# Shaping a minibinder against a bacterial lysozyme

A tyrosine juts from a helix of the target, a lysozyme from Sphingobacteriaceae, amid a patch of aromatic and aliphatic side chains bordered by charged ones. An 87-residue helical minibinder lies across this patch. All structures here are computed, so read every effect on binding as a prediction rather than a measurement.

Target sequence: MRPSEKAIQAIKNREKLRLVSYKLPGEKHYTIGWGHYCDRTPELDRPGARISRAQADAFLMQDVLEKTKALNSFLKVDVSQDVYDALVSTLYQYNPKNLYLRYIFERINFGATVPTIAKLISSIPSNKYNKKARKVDALLATTGKVHDIDTIKV

Starting binder: EEEDPDVREMKRVLREAMREYIEQQEETGDNEIARRLRRFMRRNGIDESIDDLLDSDNEDLDQFFLQQEFDSDRFSRRLRRRFRRRR

Modelled complex:
């Protein structure tokens, strides 16, 4: 399966665009664009690196493609486009090998309902902002609507 | 404010899988997961036994799970075994 524009919109709404690299406390590498982590982009893994909007969009699509390849390798059953888009949006922020995502993938492979999948996504431990992000993903899975993260209450 | 049954089940299953991994590793002498957990406990000031921690609702344990990358095939097989027992 492939992500729809809904998955891309959910990611862009959450990640916000930064055209100059920045480094969060405790992280090993710089970040740029739509949340592109520069662990494998050494030319940008420095203070003051700059990219264009077009470069940011290209990194986003490369990163999404990588996450969709991982997702497609773990899913053994068909899911709705809305569920798929929610999973891609969630995976953008996580290593697909973490225990919570592995549990969710197995529940899907054993026939979990969409309401259950959405509840599990929204329960992944996270800070307040990322709890809003998971709620957006859960609502995308259940309703097919991409909510504005800035309007979500948690 | 009751926790959703599906979420409670996820937490329970992850804790049971971790306990089984630790027990299996102690039998073979490979304590990698237990070492990671004890290191995490020291860094976070957790002064409990592993068994007591795994039986608790400690939020620090949820952070430990979030940070772990396990051999995906072994972990997935343990999860699948638990789901097949639902009869």
């Amino acid at each position: 399966m492939r992500p729809s524009e809904k998955a891309i919109q959910a990611i862009k709404n959450r990640e916000k665009l930064r055209l100059v690299s920045y480094k969060l406390p405790g992280e090993k590498h710089y970040t740029i664009g739509w949340g592109h982590y520069c662990d494998r982009t050494p030319e940008l893994d420095r203070p003051g690196a700059r990219i264009s909007r077009a470069q940011a969009d290209a990194f986003l699509m490369q990163d999404v493609l990588e996450k969709t390849k991982a997702l497609n390798s773990f899913l053994k059953v068909d899911v709705s486009q809305d569920v798929y888009d929610a999973l891609v949006s969630t995976l953008y922020q996580y290593n697909p090998k973490n225990l919570y995502l592995r549990y969710i993938f197995e529940r899907i492979n054993f026939g979990a309902t969409v309401p259950t999948i959405a509840k599990l996504i929204s329960s992944i431990p996270s800070n307040k902002y990322n709890k809003k992000a998971r709620k957006v993903d859960a609502l995308l899975a259940t309703t097919g609507k991409v909510h504005d993260i800035d309007t979500i209450k948690v | 404010e009751e926790e959703d049954p599906d979420v409670r089940e996820m937490k329970r299953v992850l804790r049971e899988a971790m306990r089984e991994y630790i027990e299996q590793q102690e039998e073979t002498g490979d304590n990698e997961i237990a070492r990671r957990l004890r290191r995490f406990m020291r860094r976070n000031g957790i002064d409990e036994s592993i068994d007591d921690l795994l039986d608790s609702d400690n939020e620090d344990l949820d952070q430990f799970f979030l940070q772990q990358e396990f051999d995906s095939d072994r972990f997935s097989r343990r999860l699948r075994r638990r789901f097949r027992r639902r009869r």

That tyrosine is the target's Tyr103, which lies between the binder's helices 1 and 5. Binder helix 4 meets the target's Tyr100 and nearby loops. Each step mutates the best design so far and is compared with it.

## Step 1: E27R and S76V

Given E27R and S76V, the binder is predicted to bind the target better. In helix 5, Ser76 hydrogen-bonds to the target's Arg102, whereas valine packs against both Arg102 and Glu106. The carbon stems of these charged residues may suit a small nonpolar partner. Binder position 27 has no steady contact in either form. Both mutations are kept.

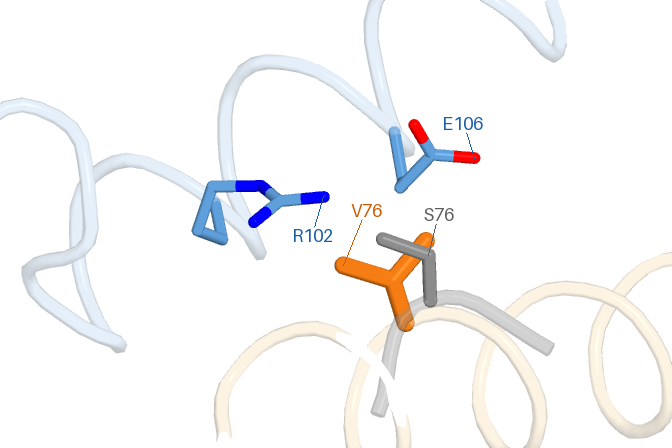
S76V beside the target's Arg102 and Glu106, with the old side chain gray, the new one orange and target residues blue. The close-ups each come from a single predicted structure, whose polar contacts are dashed; the text follows the consensus of the predictions, so the two can differ.

## Step 2: V7A and M10D

The V7A, M10D variant is predicted to be a far weaker binder. In helix 1, Val7 rests on the target's Lys119 and Ser123, and Met10 on Tyr100, Tyr103 and Leu120. The variant has no reliable modeled placement on the target. Burying a carboxylate among nonpolar groups is probably costly, though shrinking Val7 may contribute. Neither mutation stays.

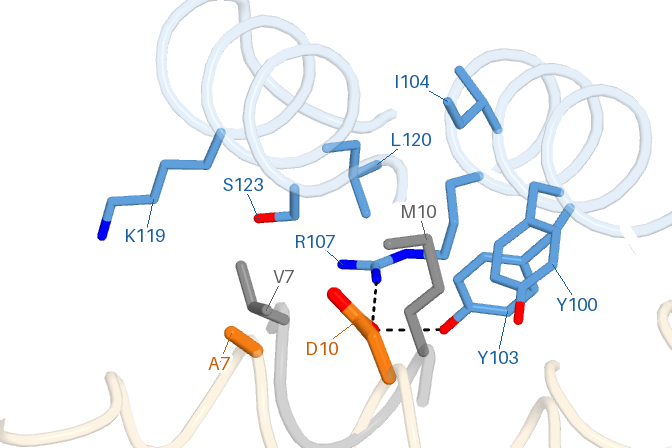
M10D and V7A, with target residues including Tyr100, Tyr103, Lys119 and Leu120.

## Step 3: R8K, L66S and S72P

For R8K, L66S and S72P, binding is expected to rise. Leu66 in helix 4 packs on the target's Tyr100 and Ile124. Serine retains Tyr100 and hydrogen-bonds to Asn98 and the Pro125 backbone, plausibly a better match for these polar loop edges. Pro72 gives up a hydrogen bond to the target's Arg102 but still leans on it and Lys97. Binder position 8 stays off the interface, while neighboring Glu9 gains bonds to the target's Tyr103 and Arg107. All three mutations carry forward.

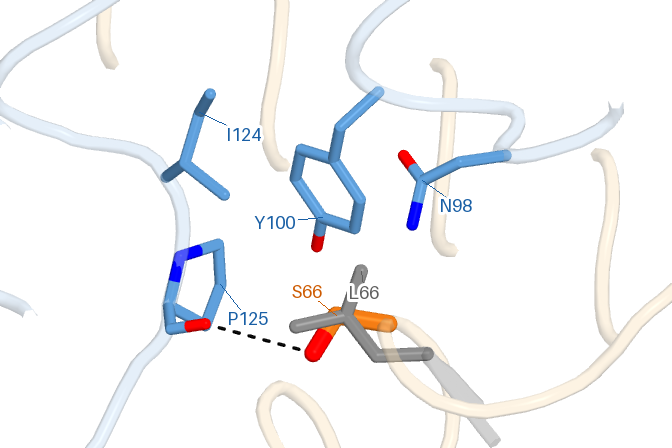
L66S among the target's Asn98, Tyr100, Ile124 and Pro125.

## Step 4: V13L, Y21Q and R87Q

With V13L, Y21Q and R87Q, the binder is predicted to bind better. Leu13 only grazes the target's Tyr103, which valine packed against, and Gln21 loses tyrosine's contact with Leu99. The binder's terminal residue, 87, touches the target's Phe110 either way. These contacts do not explain the gain. All three are retained.

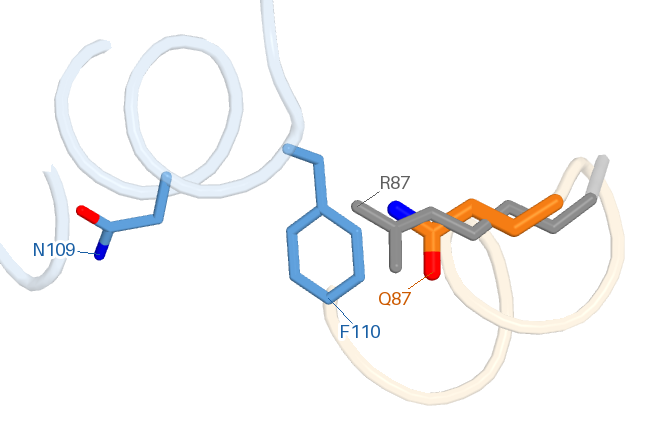
R87Q near the target's Asn109 and Phe110.

## Step 5: Q63H, S66R and F83Y

The Q63H, S66R, F83Y variant is predicted to bind far more weakly. His63 leaves the target's Ser126 and Asn127 for its Glu27. Arg66 trades serine's hydrogen bonds for packing on the target's Tyr94. In helix 5, Tyr83 hydrogen-bonds to the target's Tyr103 but loses phenylalanine's packing there and on Glu106. Either disturbed region could be responsible, and the set is discarded.

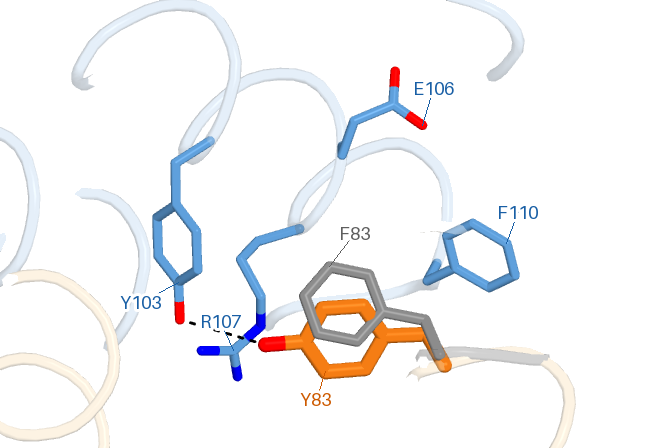
F83Y with the target's Tyr103, Glu106, Arg107 and Phe110.

## Step 6: R36W and F83M

For R36W and F83M, binding is expected to fall. Met83 keeps the target's Arg107 and Phe110 but loses Tyr103 and Glu106, suggesting that a flexible chain fills this space less well than a flat ring. Position 36, in binder helix 2, has no lasting contact before or after. The pair is dropped.

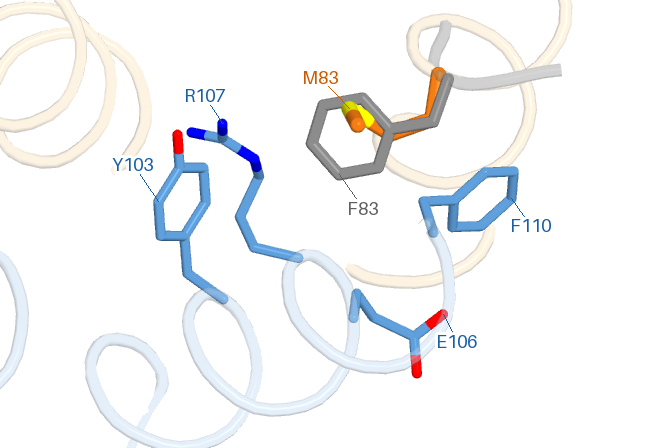
F83M against the target's Tyr103, Glu106, Arg107 and Phe110.

## Step 7: L14F and F75W

Given L14F and F75W, the binder is expected to bind much worse. Phe14 in helix 1 keeps the target's Leu99 and Tyr100 but loses Tyr103. Trp75 in helix 5 preserves packing on the target's Leu99 and Tyr103 and adds a hydrogen bond to the Leu99 backbone. Two enlarged side chains may crowd the same patch. Neither is kept.

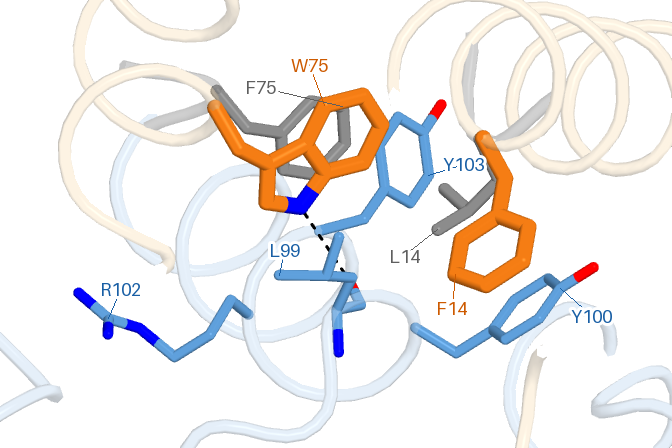
L14F and F75W around the target's Leu99, Tyr100, Arg102 and Tyr103.

## Step 8: R36H and F83M

The R36H, F83M variant is predicted to be a far weaker binder. Met83 now reaches the target's Glu106, Arg107 and Phe110, but again misses Tyr103. The binder's His36 makes no steady contact, so it is unclear why the loss exceeds that of step 6. Both mutations are set aside.

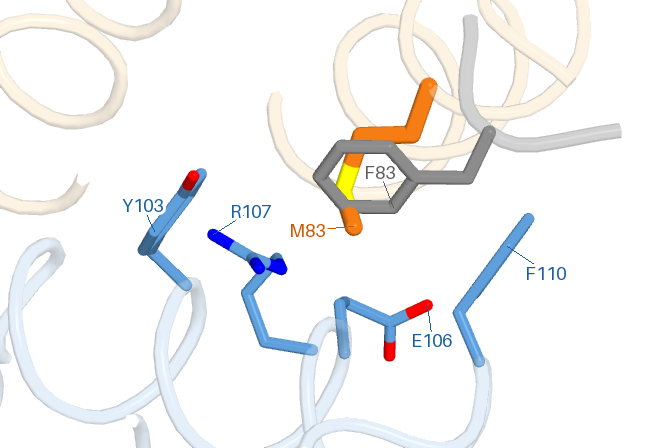
F83M beside the target's Tyr103, Glu106, Arg107 and Phe110.

## Step 9: L14V and F65I

For L14V and F65I, binding is expected to improve. Val14 holds the target's Leu99 and Tyr100 and releases Tyr103, against which the binder's Leu13 now packs. Ile65 brushes the target's Tyr100, where phenylalanine had no steady contact. Phe14 also lost Tyr103 in step 7, so side-chain size may matter more than that contact. Both mutations stay.

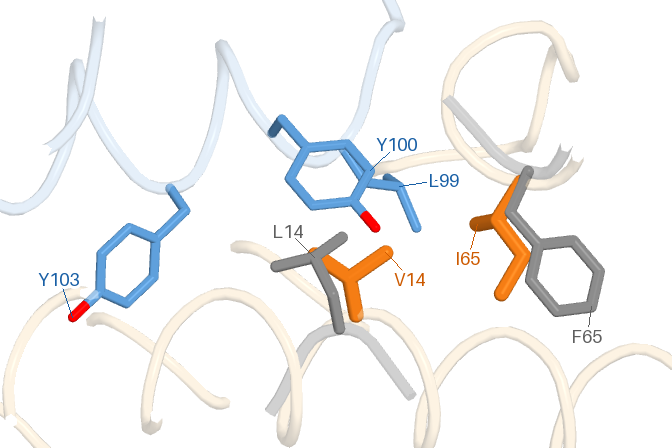
L14V and F65I near the target's Leu99, Tyr100 and Tyr103.

## Step 10: E32N and P72Q

With E32N and P72Q, the binder is predicted to bind worse. Gln72 keeps proline's contacts with the target's Lys97 and Arg102 and adds a hydrogen bond to the Lys97 backbone. Proline's rigidity at the start of helix 5 may be worth more than that bond. Binder position 32 remains away from the target. The pair is not kept.

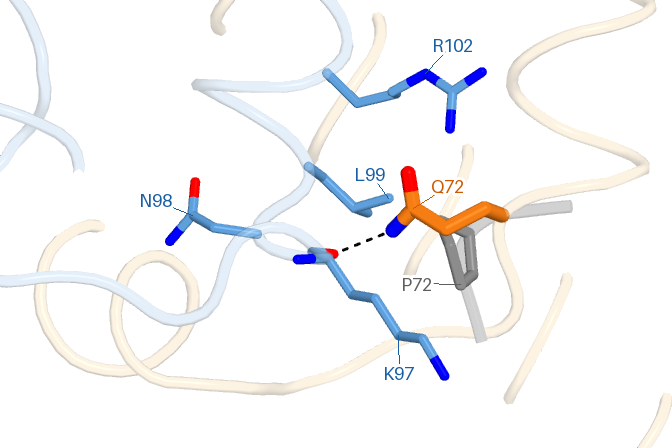
P72Q with the target's Lys97, Asn98, Leu99 and Arg102.

## Step 11: M18V and Q67G

The M18V, Q67G variant is predicted to be a stronger binder. Val18 in helix 1 lightly touches the target's Leu99, where methionine had no steady contact. Binder position 67 has none in either form. So small a contact change leaves the gain unexplained. Both carry forward.

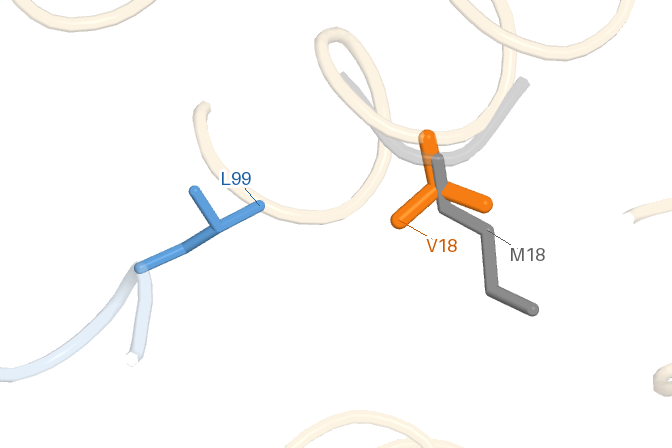
M18V beside the target's Leu99.

## Step 12: E69F and R84T

For E69F and R84T, binding is expected to hold about level. The binder's loop residue 69 exchanges a salt bridge with the target's Lys97 for packing on Asn95. Thr84 only skims the target's Phe110, which arginine rested on. These edge positions seem tolerant, unless their effects cancel. The best design so far is unchanged.

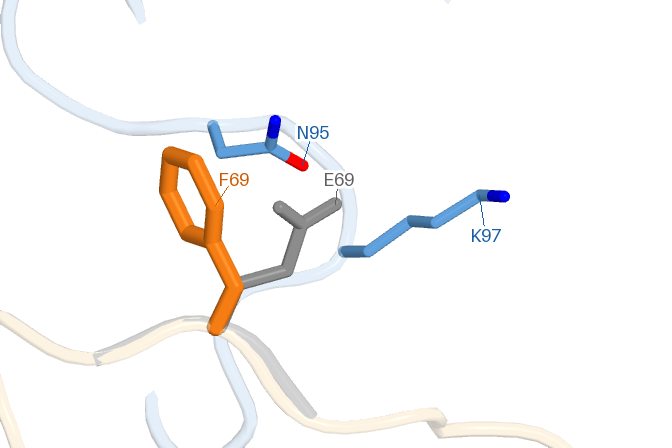
E69F near the target's Asn95 and Lys97.

## Step 13: S66L, V76Q and L79K

Given S66L, V76Q and L79K, the binder is expected to bind much worse. Leu66 packs on the target's Tyr94, Tyr100 and Ile124 and keeps the Asn98 bond, but loses the one to Pro125. Gln76 scarcely reaches the target's Phe74 and Arg102, and Lys79 abandons leucine's packing on Tyr103 and Glu106. Helix 5 probably suffers from losing nonpolar surface. None is retained.

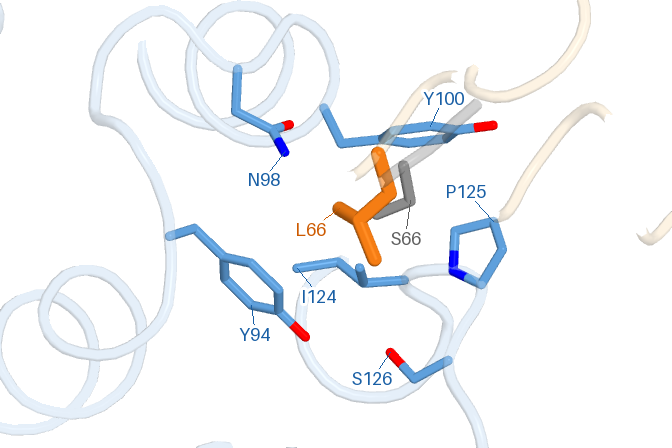
S66L among target residues including Tyr94, Asn98, Tyr100, Ile124 and Pro125.

## Step 14: D6N and V7D

The D6N, V7D variant is predicted to bind far more weakly. Asn6 reduces a salt bridge with the target's Arg107 to a hydrogen bond and leaves Thr116. Asp7 hydrogen-bonds to the target's Ser123 but loses Lys119. The binder's Asp4 and Glu9 also lose their salt bridges, suggesting that charge placement along helix 1 matters. Both mutations are dropped.

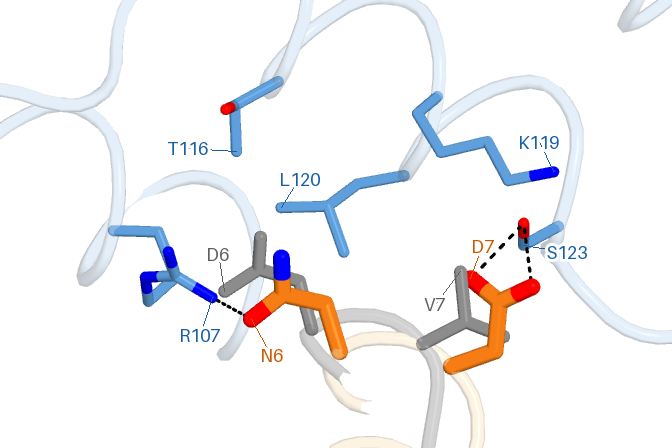
D6N and V7D with the target's Arg107, Thr116, Lys119, Leu120 and Ser123.

## Step 15: D6Y, V76W and F83Y

For D6Y, V76W and F83Y, binding is expected to fall sharply. Tyr6 hydrogen-bonds to the target's Tyr103 and Arg107 but cannot form aspartate's salt bridge. Trp76 extends onto the target's Tyr103, while the binder's Tyr83 and Phe75 lose that ring. Added bulk may displace existing packing. The set is discarded.

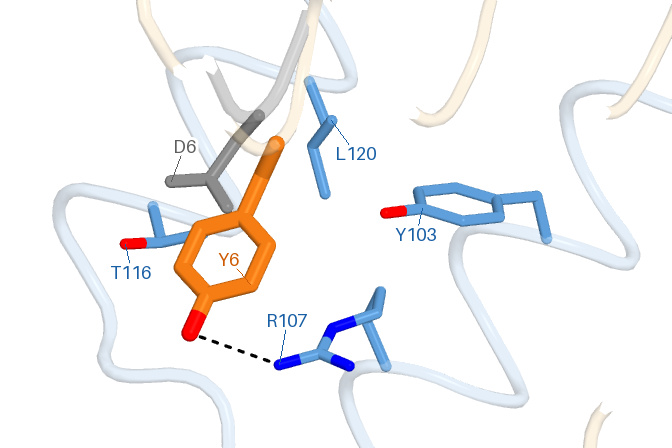
D6Y near the target's Tyr103, Arg107, Thr116 and Leu120.

## The final design

The best design overall comes from step 11 and combines the mutations of steps 1, 3, 4, 9 and 11. It is predicted to bind far better than the start, with a confidently modeled interface.

Final binder: EEEDPDVKEMKRLVREAVREQIEQQERTGDNEIARRLRRFMRRNGIDESIDDLLDSDNEDLDQFISGQEFDPDRFVRRLRRRFRRRQ

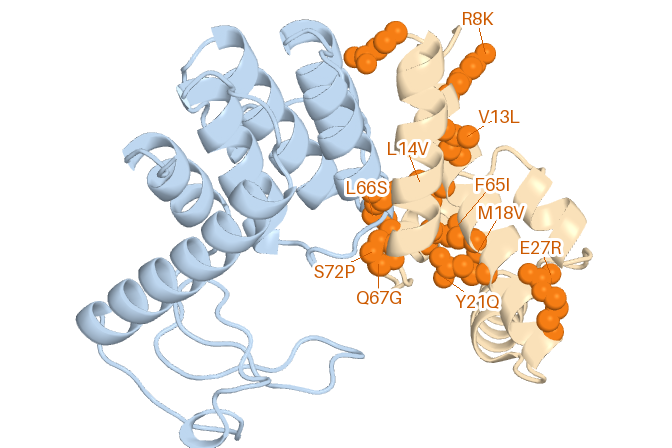
The whole final complex, with the target pale blue, the binder pale orange and side chains that differ from the start as orange spheres.

## What this target wants

Every step combines mutations, so preferences at single positions are inferences. The predictions favor nonpolar cover over the target's Leu99, Tyr100 and Tyr103, supplied by the binder's Met10, Leu13, Val14, Phe75, Leu79 and Phe83. Every variant replacing Phe83 fares worse. Compact side chains seem to suit binder positions 7, 14 and 76, with serine at 66 for hydrogen bonding and proline at 72 for rigidity.

Around this core, the predictions favor acidic binder residues at 4, 6 and 9, facing the target's Lys119 and Arg107. They argue against putting charges into the nonpolar patch, enlarging its side chains, or trading established packing for an extra hydrogen bond.